Interface edits in an antibody Fv directed at an XRE family transcriptional regulator

The site on this XRE family transcriptional regulator from Enterobacterales posed a problem of mixed chemistry. Its helices exposed hydrophobic side chains beside closely spaced acidic and basic ones, so a binder had to cover nonpolar surface while accommodating charges of both signs.

Target sequence: MSSDYEKKLKEIRVSEGLTQAEFADITGVNIGTIKNYESGNREVGLSVVDRVIKSRDFEKYTIWLMTGKTNEAAGQISPSLSPDGQERTSPSQTSRKTGTRRG

Starting Fv: VH: EVQLVQSGAEVKKPGSSVKVSCKASGGSLSGYIVSWVRQAPGQGLEWMGGIMPGFGLINYAQKFQGRVTITADESTSTAYMELSSLRSEDTAVYYCARDSFDLYHGPEVSWGQGTLVTVSS VL: NFMLTQPHSVSESPGKTVTISCTRSSGNIERHFLYWYQQRPGSAPTTVIYRDDERSSGVPDRFSGSIDSSSNSASLTISGLKTEDEADYYCQSIDNNDSDWVFGGGTKLTVL

The predicted pose of the binder on its target:
Amino acid sequence: MSSDYEKKLKEIRVSEGLTQAEFADITGVNIGTIKNYESGNREVGLSVVDRVIKSRDFEKYTIWLMTGKTNEAAGQISPSLSPDGQERTSPSQTSRKTGTRRG
Amino acid sequence: EVQLVQSGAEVKKPGSSVKVSCKASGGSLSGYIVSWVRQAPGQGLEWMGGIMPGFGLINYAQKFQGRVTITADESTSTAYMELSSLRSEDTAVYYCARDSFDLYHGPEVSWGQGTLVTVSS
Amino acid sequence: NFMLTQPHSVSESPGKTVTISCTRSSGNIERHFLYWYQQRPGSAPTTVIYRDDERSSGVPDRFSGSIDSSSNSASLTISGLKTEDEADYYCQSIDNNDSDWVFGGGTKLTVL
Repeated sequence: MSSDYEKKLKEIRVSEGLTQAEFADITGVNIGTIKNYESGNREVGLSVVDRVIKSRDFEKYTIWLMTGKTNEAAGQISPSLSPDGQERTSPSQTSRKTGTRRG
Repeated sequence: EVQLVQSGAEVKKPGSSVKVSCKASGGSLSGYIVSWVRQAPGQGLEWMGGIMPGFGLINYAQKFQGRVTITADESTSTAYMELSSLRSEDTAVYYCARDSFDLYHGPEVSWGQGTLVTVSS
Repeated sequence: NFMLTQPHSVSESPGKTVTISCTRSSGNIERHFLYWYQQRPGSAPTTVIYRDDERSSGVPDRFSGSIDSSSNSASLTISGLKTEDEADYYCQSIDNNDSDWVFGGGTKLTVL
């Protein structure tokens, strides 16, 4: 299990093309909290994780956030961007699969 | 279906502590969020805090910060809530609730039967 | 912080339909999943609706949940009312940082 939630949460935000303010609005996480964990000043707790995995927009990253694994047949994916916002090498990789598969 | 079985009712004096247990039967707490919710007589539901066992993630409602401690023992599938410095207004039924992040079976919430804690002076 | 506002009580006759509202005071209700719990007198709550509109296991299909983004509210609709539906109903969502769970004040449903 990865203990690097701060990095993974930033990867989610950046891969979705969201500012910190937009991510705060969608998740309900205070923007100061986001700024602090992205700058390395604060560890992420349950409050942040819970708000992200219960968000309609980000529930698809839940298994990856918690375990580092994916299940694309079940619609559980990883972010398509690097932590620094750099795109992967192919535009076709920007499409998210939706499907049914028991996890 | 998981059943959450809580410890029995308690009568406490002001200033003491209470520790309520919540055991998952027919299932697990590992990989779930376990929340503690209380209900004073004639009142609504009030969230106290939660834990994700095995992940080291805990959060407490600000009202209870400093008085509540939530823990879990994965080997026994049991969560615990301890409330210290009890007052008469802490008289309530205390519930545990298990919340899933398995998106195909939904974040369905299962509730324990409740534990009455009476604080009398 | 935000509040979830429910009517204090609603009543309706057996066989009829009732709708219980839950209005979010700030922030977009569509951003997070909303839950509905039923609590009969003297009993623990049970989950009726999760993920806005999905029925919990064993809940009859006469219970349904919905979200209305224009009014920033959720609704629990119970059709074909039965006397066994008489209970308190709570909506719940998550707050921005002070508490993970925020409950509505509860609605007492009376079936007359």

All structures and binding effects came from prediction rather than measurement, and were at best plausible estimates. Numbering ran sequentially along each chain, and binder residues were labelled VH or VL. Each design was made from and compared with the incumbent, the best design up to that point.

Design 1. Swapped into the starting Fv, VL p.Asp100Glu did not appreciably alter predicted binding. In CDR-L3, the aspartate had formed a salt bridge with target Arg51 while lying near the like charge of target Asp50. The longer glutamate only grazed that arginine, and VH Ile33 lost contact with target Asp50. Lost attraction and relieved repulsion may have balanced. The edit was not kept.

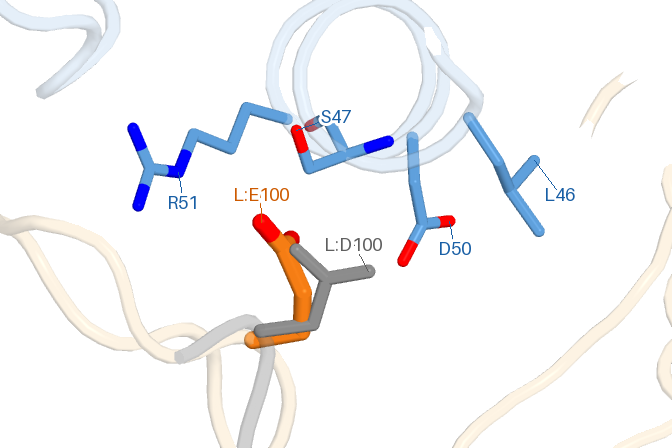
VL p.Asp100Glu, with the old side chain in gray, the new one in orange, and target Leu46, Ser47, Asp50 and Arg51 in blue. These views use one predicted model apiece and draw its polar contacts as dashes; the description keeps to bonds found in a majority of the models.

Design 2. VL p.His32Tyr was predicted to impair binding severely. The CDR-L1 histidine had hydrogen-bonded to the backbone of target Thr27 and Arg51 and rested against target Thr27 and Ser55. With tyrosine, the Fv could not be placed reliably, so crowding by the larger ring remained a conjecture.

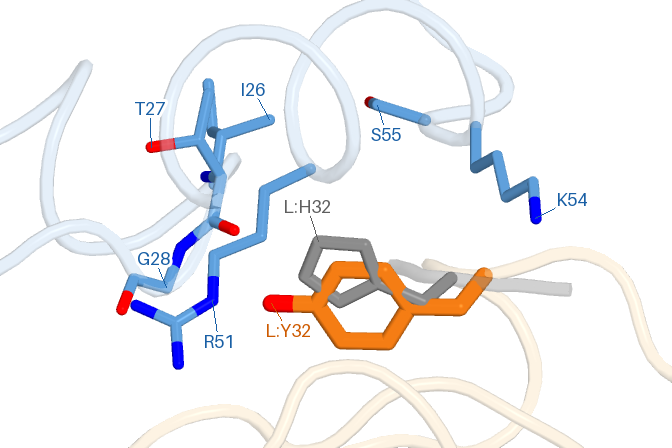
VL p.His32Tyr with target Thr27, Arg51 and Ser55.

Design 3. According to the prediction, VL p.Arg31His made the binder better at holding the target. The CDR-L1 arginine had formed salt bridges with target Asp25 and Asp57. Histidine gave up both, instead lying against target Asp25 and hydrogen-bonding to its backbone, while contact with target Ile26 and a main-chain hydrogen bond to target Arg56 persisted. A compact ring perhaps suited this spot better than a flexible charged chain. This design became the incumbent.

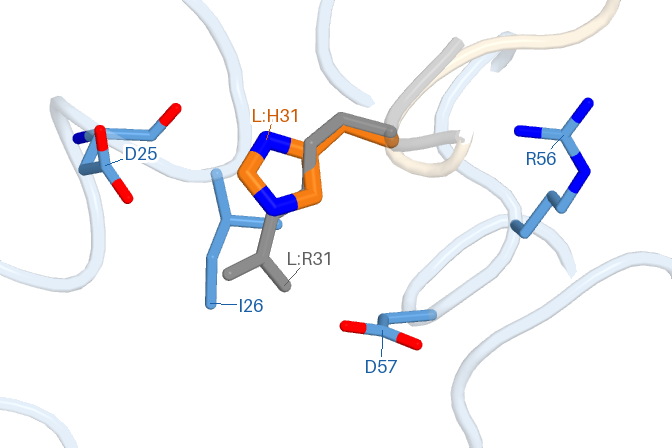
VL p.Arg31His with target Asp25, Ile26, Arg56 and Asp57.

Design 4. The effect of VH p.Phe101Ile + VL p.Ile94Leu + VL p.Ser99Asn was to raise predicted affinity. In CDR-H3, phenylalanine had touched only target Thr62, whereas isoleucine also reached the hydrophobic target Ile53 and Met66. In CDR-L3, leucine added target Asp50 to existing contacts with target Arg51 and Lys54, and asparagine preserved a backbone hydrogen bond to target Arg51. Elsewhere, VL Ile29 and VL Glu30 lost backbone hydrogen bonds to target Arg56. Better packing may have outweighed such losses, although no edit could be credited alone. All three were carried forward.

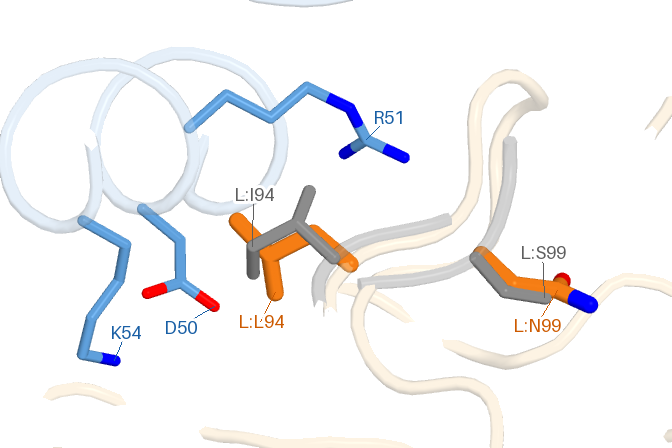
VL p.Ile94Leu + VL p.Ser99Asn with target Asp50, Arg51 and Lys54.

Design 5. Introduced into the new incumbent, VL p.Asp100Glu greatly weakened predicted binding. The aspartate had paired with target Arg51 and now also lay against target Asp50, whereas glutamate again merely brushed the arginine. The edit had been neutral in design 1, suggesting that the intervening changes left less tolerance for a longer side chain.

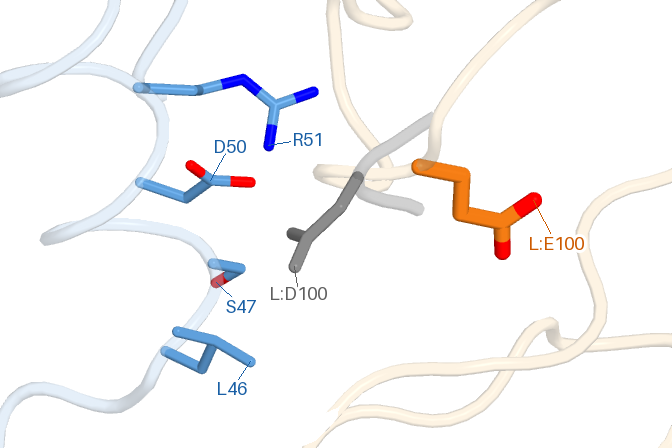
VL p.Asp100Glu with target Leu46, Ser47, Asp50 and Arg51.

Design 6. VL p.Asp100Gln was expected to impair binding sharply. Glutamine contacted target Ser47 and Asp50 but lost the salt bridge to target Arg51. Removing the repulsion between acids apparently did not compensate for a longer, uncharged side chain.

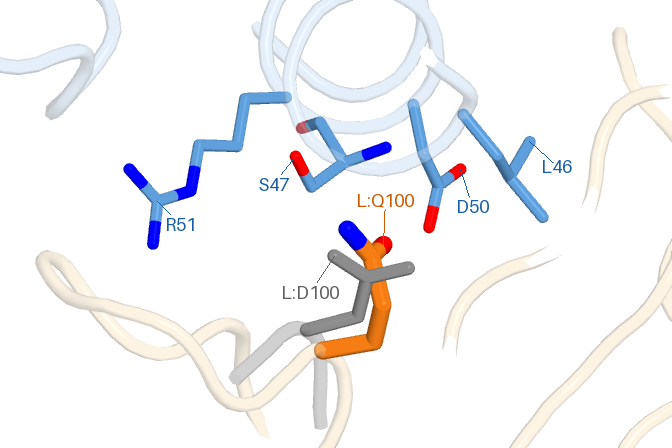
VL p.Asp100Gln beside target Ser47, Asp50 and Arg51.

Design 7. As modelled, VH p.Tyr104Glu made the binder no better or worse at holding the target. The CDR-H3 tyrosine had lain against target Ile63, Ala74 and Gln76, while glutamate hydrogen-bonded to target Asn71. The aromatic packing seemed dispensable, and the incumbent stood.

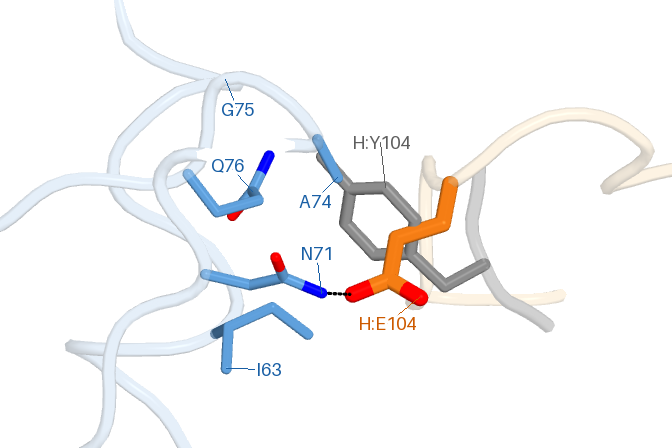
VH p.Tyr104Glu with target Ile63, Asn71, Ala74 and Gln76.

Design 8. VH p.Gly50Ile lowered computed affinity steeply. The CDR-H2 glycine had made marginal contact with target Leu46, and isoleucine only skimmed target Asp50. VL Trp101 gained contact with target Lys54, but VH Ile33 lost target Leu46, and VH Leu57 lost target Gly45 and Val49. The added bulk probably displaced these neighbours from the hydrophobic patch.

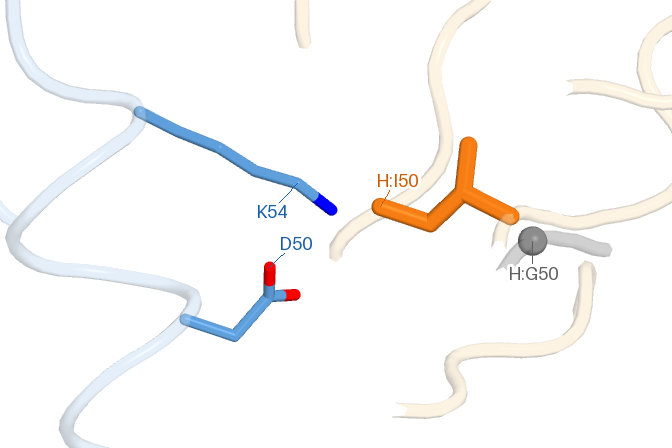
VH p.Gly50Ile with target Asp50 and Lys54, the old binder superposed on the new pose.

Design 9. Placed in the incumbent, VH p.Tyr104Ile left predicted binding about the same. Of the tyrosine's contacts, isoleucine retained only a glancing one with target Ala74, while VL Asp98 gained a backbone hydrogen bond to target Ser47. The ring again appeared to contribute little, and the edit was not adopted.

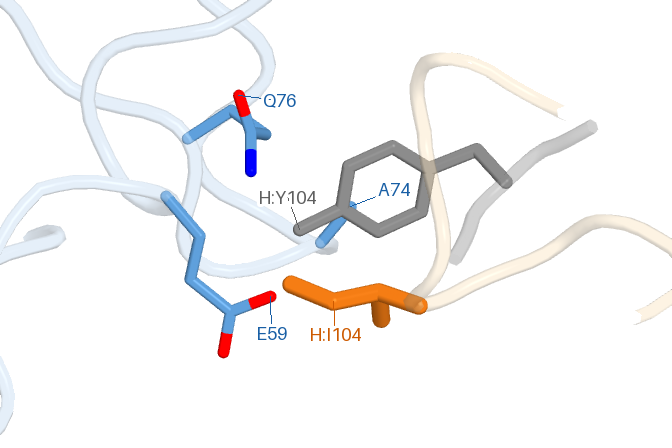
VH p.Tyr104Ile with target Glu59, Ala74 and Gln76, the old binder superposed on the new pose.

Design 10. VH p.Ile33Leu + VH p.Tyr104Ala + VL p.Asp100Arg was predicted to impair binding greatly. In the incumbent, VH Ile33 of CDR-H1 had contacted target Leu46, VH Tyr104 had covered the surface around target Ala74, and VL Asp100 had paired with target Arg51. The variant gave no dependable bound arrangement. Repulsion between arginines was plausible, but the edits were not separated.

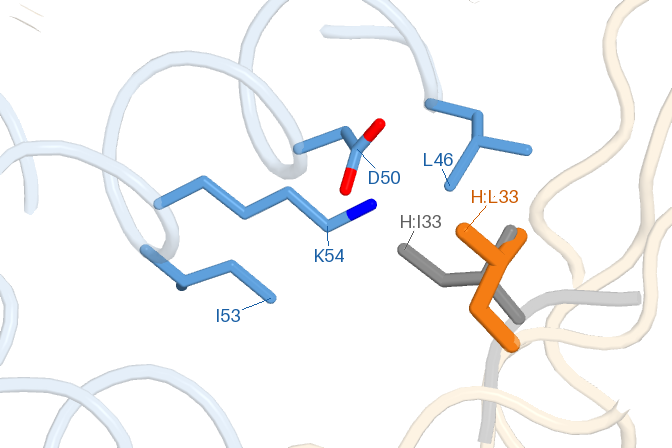
VH p.Ile33Leu with target Leu46, Asp50, Ile53 and Lys54.

Design 11. In the prediction, VL p.Phe33Thr made the binder much worse at holding the target. The CDR-L1 phenylalanine had spanned target Lys54, Ser55, Arg56 and Glu59, with a main-chain hydrogen bond to the lysine. Threonine lost that bond and scarcely reached target Lys54, Arg56 and Arg101. The broad ring had probably both covered these side chains and positioned the backbone.

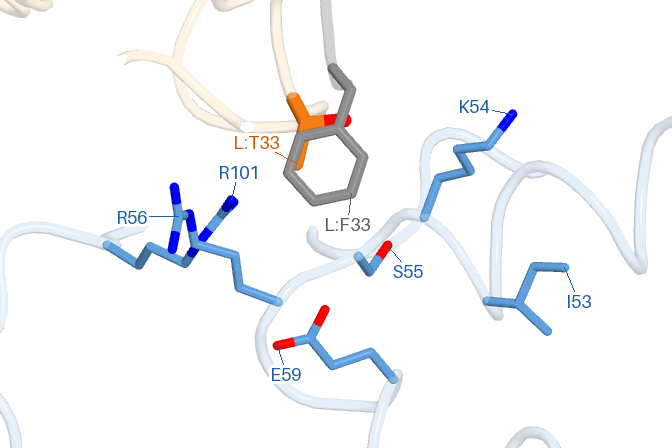
VL p.Phe33Thr with target Lys54, Ser55, Arg56, Glu59 and Arg101.

Design 12. VH p.Leu103Ile kept computed affinity essentially unchanged. Neither isomer made lasting contact with the target from this CDR-H3 position, which likely explained the indifference. The incumbent was retained.

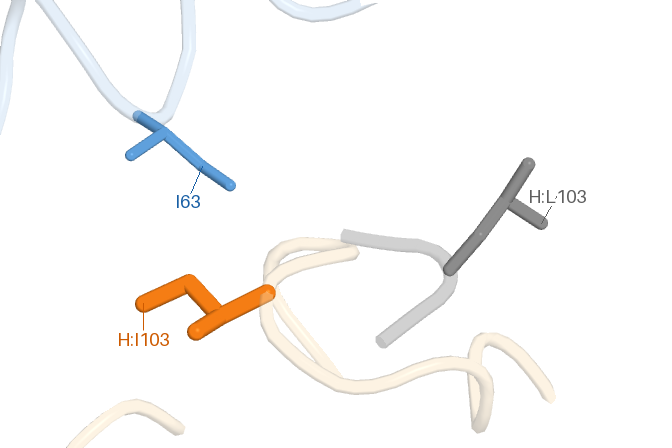
VH p.Leu103Ile with target Ile63, the old binder superposed on the new pose.

Design 13. Swapped into the incumbent, VH p.Tyr104Leu did not noticeably alter modelled binding. Leucine kept the contact with target Ala74 but not those with target Ile63 and Gln76. As with glutamate and isoleucine, the result suggested a permissive position, and tyrosine stayed.

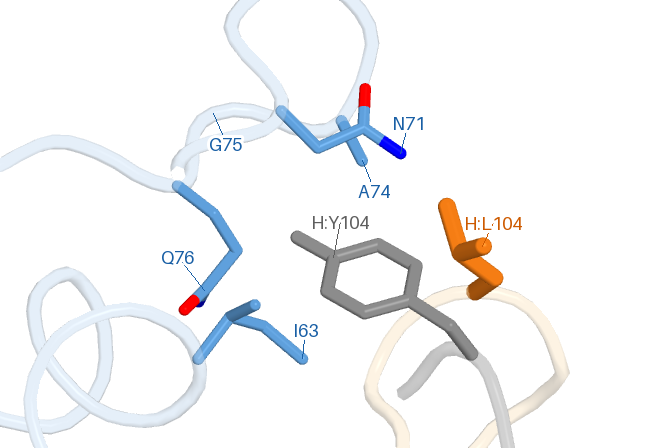
VH p.Tyr104Leu with target Ile63, Ala74 and Gln76.

Design 14. VH p.Ile33Val + VH p.Asp99Trp + VL p.Asn99Gly was expected to weaken binding drastically. The original residues had supplied, respectively, packing against target Leu46, a salt bridge to target Lys54 and a backbone hydrogen bond to target Arg51. No trustworthy complex emerged for the variant. Replacing a paired charge with a bulky indole may have hurt, but so might the shorter valine or more flexible glycine.

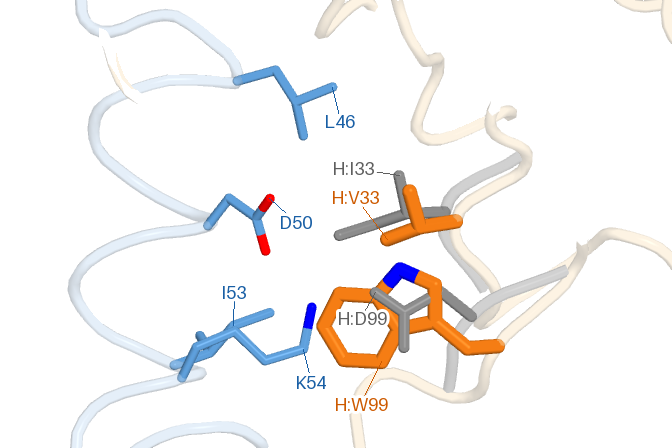
VH p.Ile33Val + VH p.Asp99Trp with target Leu46, Asp50 and Lys54, the variant superposed on the earlier pose.

Design 15. As computed, VL p.Asp100Tyr made the binder far worse at holding the target. Tyrosine still touched target Asp50 but could not replace the salt bridge to target Arg51, and VL Leu94 lost contact with target Asp50. Like glutamate and glutamine, it may have been too large for this position in this incumbent.

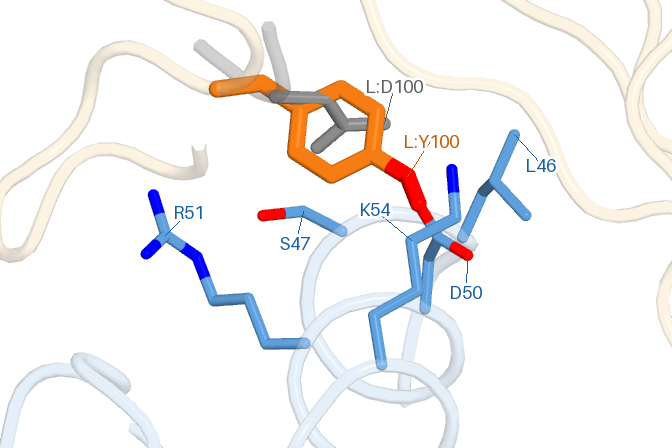
VL p.Asp100Tyr with target Asp50, Arg51 and Lys54.

Design 16. The effect of VL p.His32Leu was a large rise in predicted affinity. Histidine had contacted target Thr27 and Arg51 and hydrogen-bonded to the threonine's backbone, whereas leucine settled against target Thr27 and Ser55. VL Asp95 gained a salt bridge to target Arg51, VL Tyr35 reached target Lys54, and VL His31 exchanged its contacts with target Asp25 for a main-chain bond to target Arg56. VL Asn97 lost a backbone bond to target Arg51. Leucine, smaller and less rigid than tyrosine, perhaps let the surrounding loops seat better. The edit was kept.

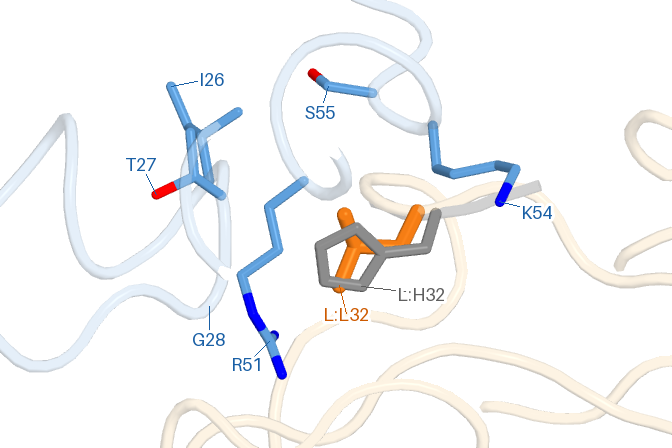
VL p.His32Leu with target Thr27, Arg51, Lys54 and Ser55.

Design 16 was the best overall and was predicted to bind far better than the starting Fv, through a confidently modelled interface. It carried VH p.Phe101Ile + VL p.Arg31His + VL p.His32Leu + VL p.Ile94Leu + VL p.Ser99Asn.

Final Fv: VH: EVQLVQSGAEVKKPGSSVKVSCKASGGSLSGYIVSWVRQAPGQGLEWMGGIMPGFGLINYAQKFQGRVTITADESTSTAYMELSSLRSEDTAVYYCARDSIDLYHGPEVSWGQGTLVTVSS VL: NFMLTQPHSVSESPGKTVTISCTRSSGNIEHLFLYWYQQRPGSAPTTVIYRDDERSSGVPDRFSGSIDSSSNSASLTISGLKTEDEADYYCQSLDNNDNDWVFGGGTKLTVL

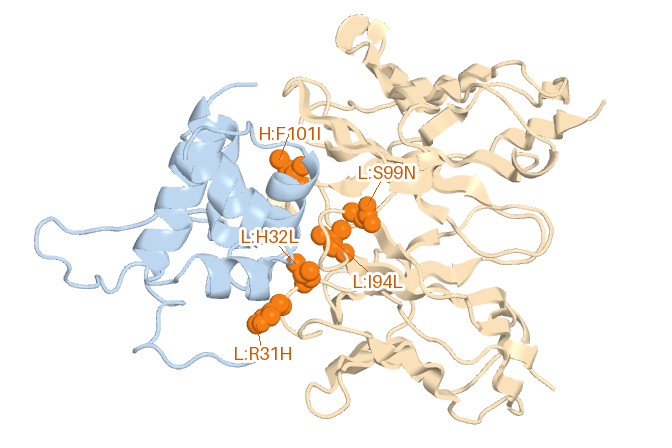
The final complex, with the target in pale blue, the binder in pale orange, and side chains differing from the start as orange spheres.

The predictions favored hydrophobic cover for target Leu46, Val49, Ile53 and Met66, supplied by VH Ile33, Met52, Phe55, Leu57 and Ile101. In CDR-L1 they favored a compact polar ring at VL 31, an aliphatic side chain at VL 32 and a broad aromatic one at VL 33. Complementary charges completed the interface: VH Asp99 for target Lys54, VL Asp95 for target Arg51, VL Asp52 for target Arg56, and VL Arg51 for target Glu59. No replacement bettered the short aspartate at VL 100, although its salt bridge was absent from the final model. VH 103 and VH 104 tolerated the single edits tried, without gain. The changes to avoid, on these predictions, were bulk at VH 50, tyrosine at VL 32, a small polar residue at VL 33, and larger side chains at VL 100.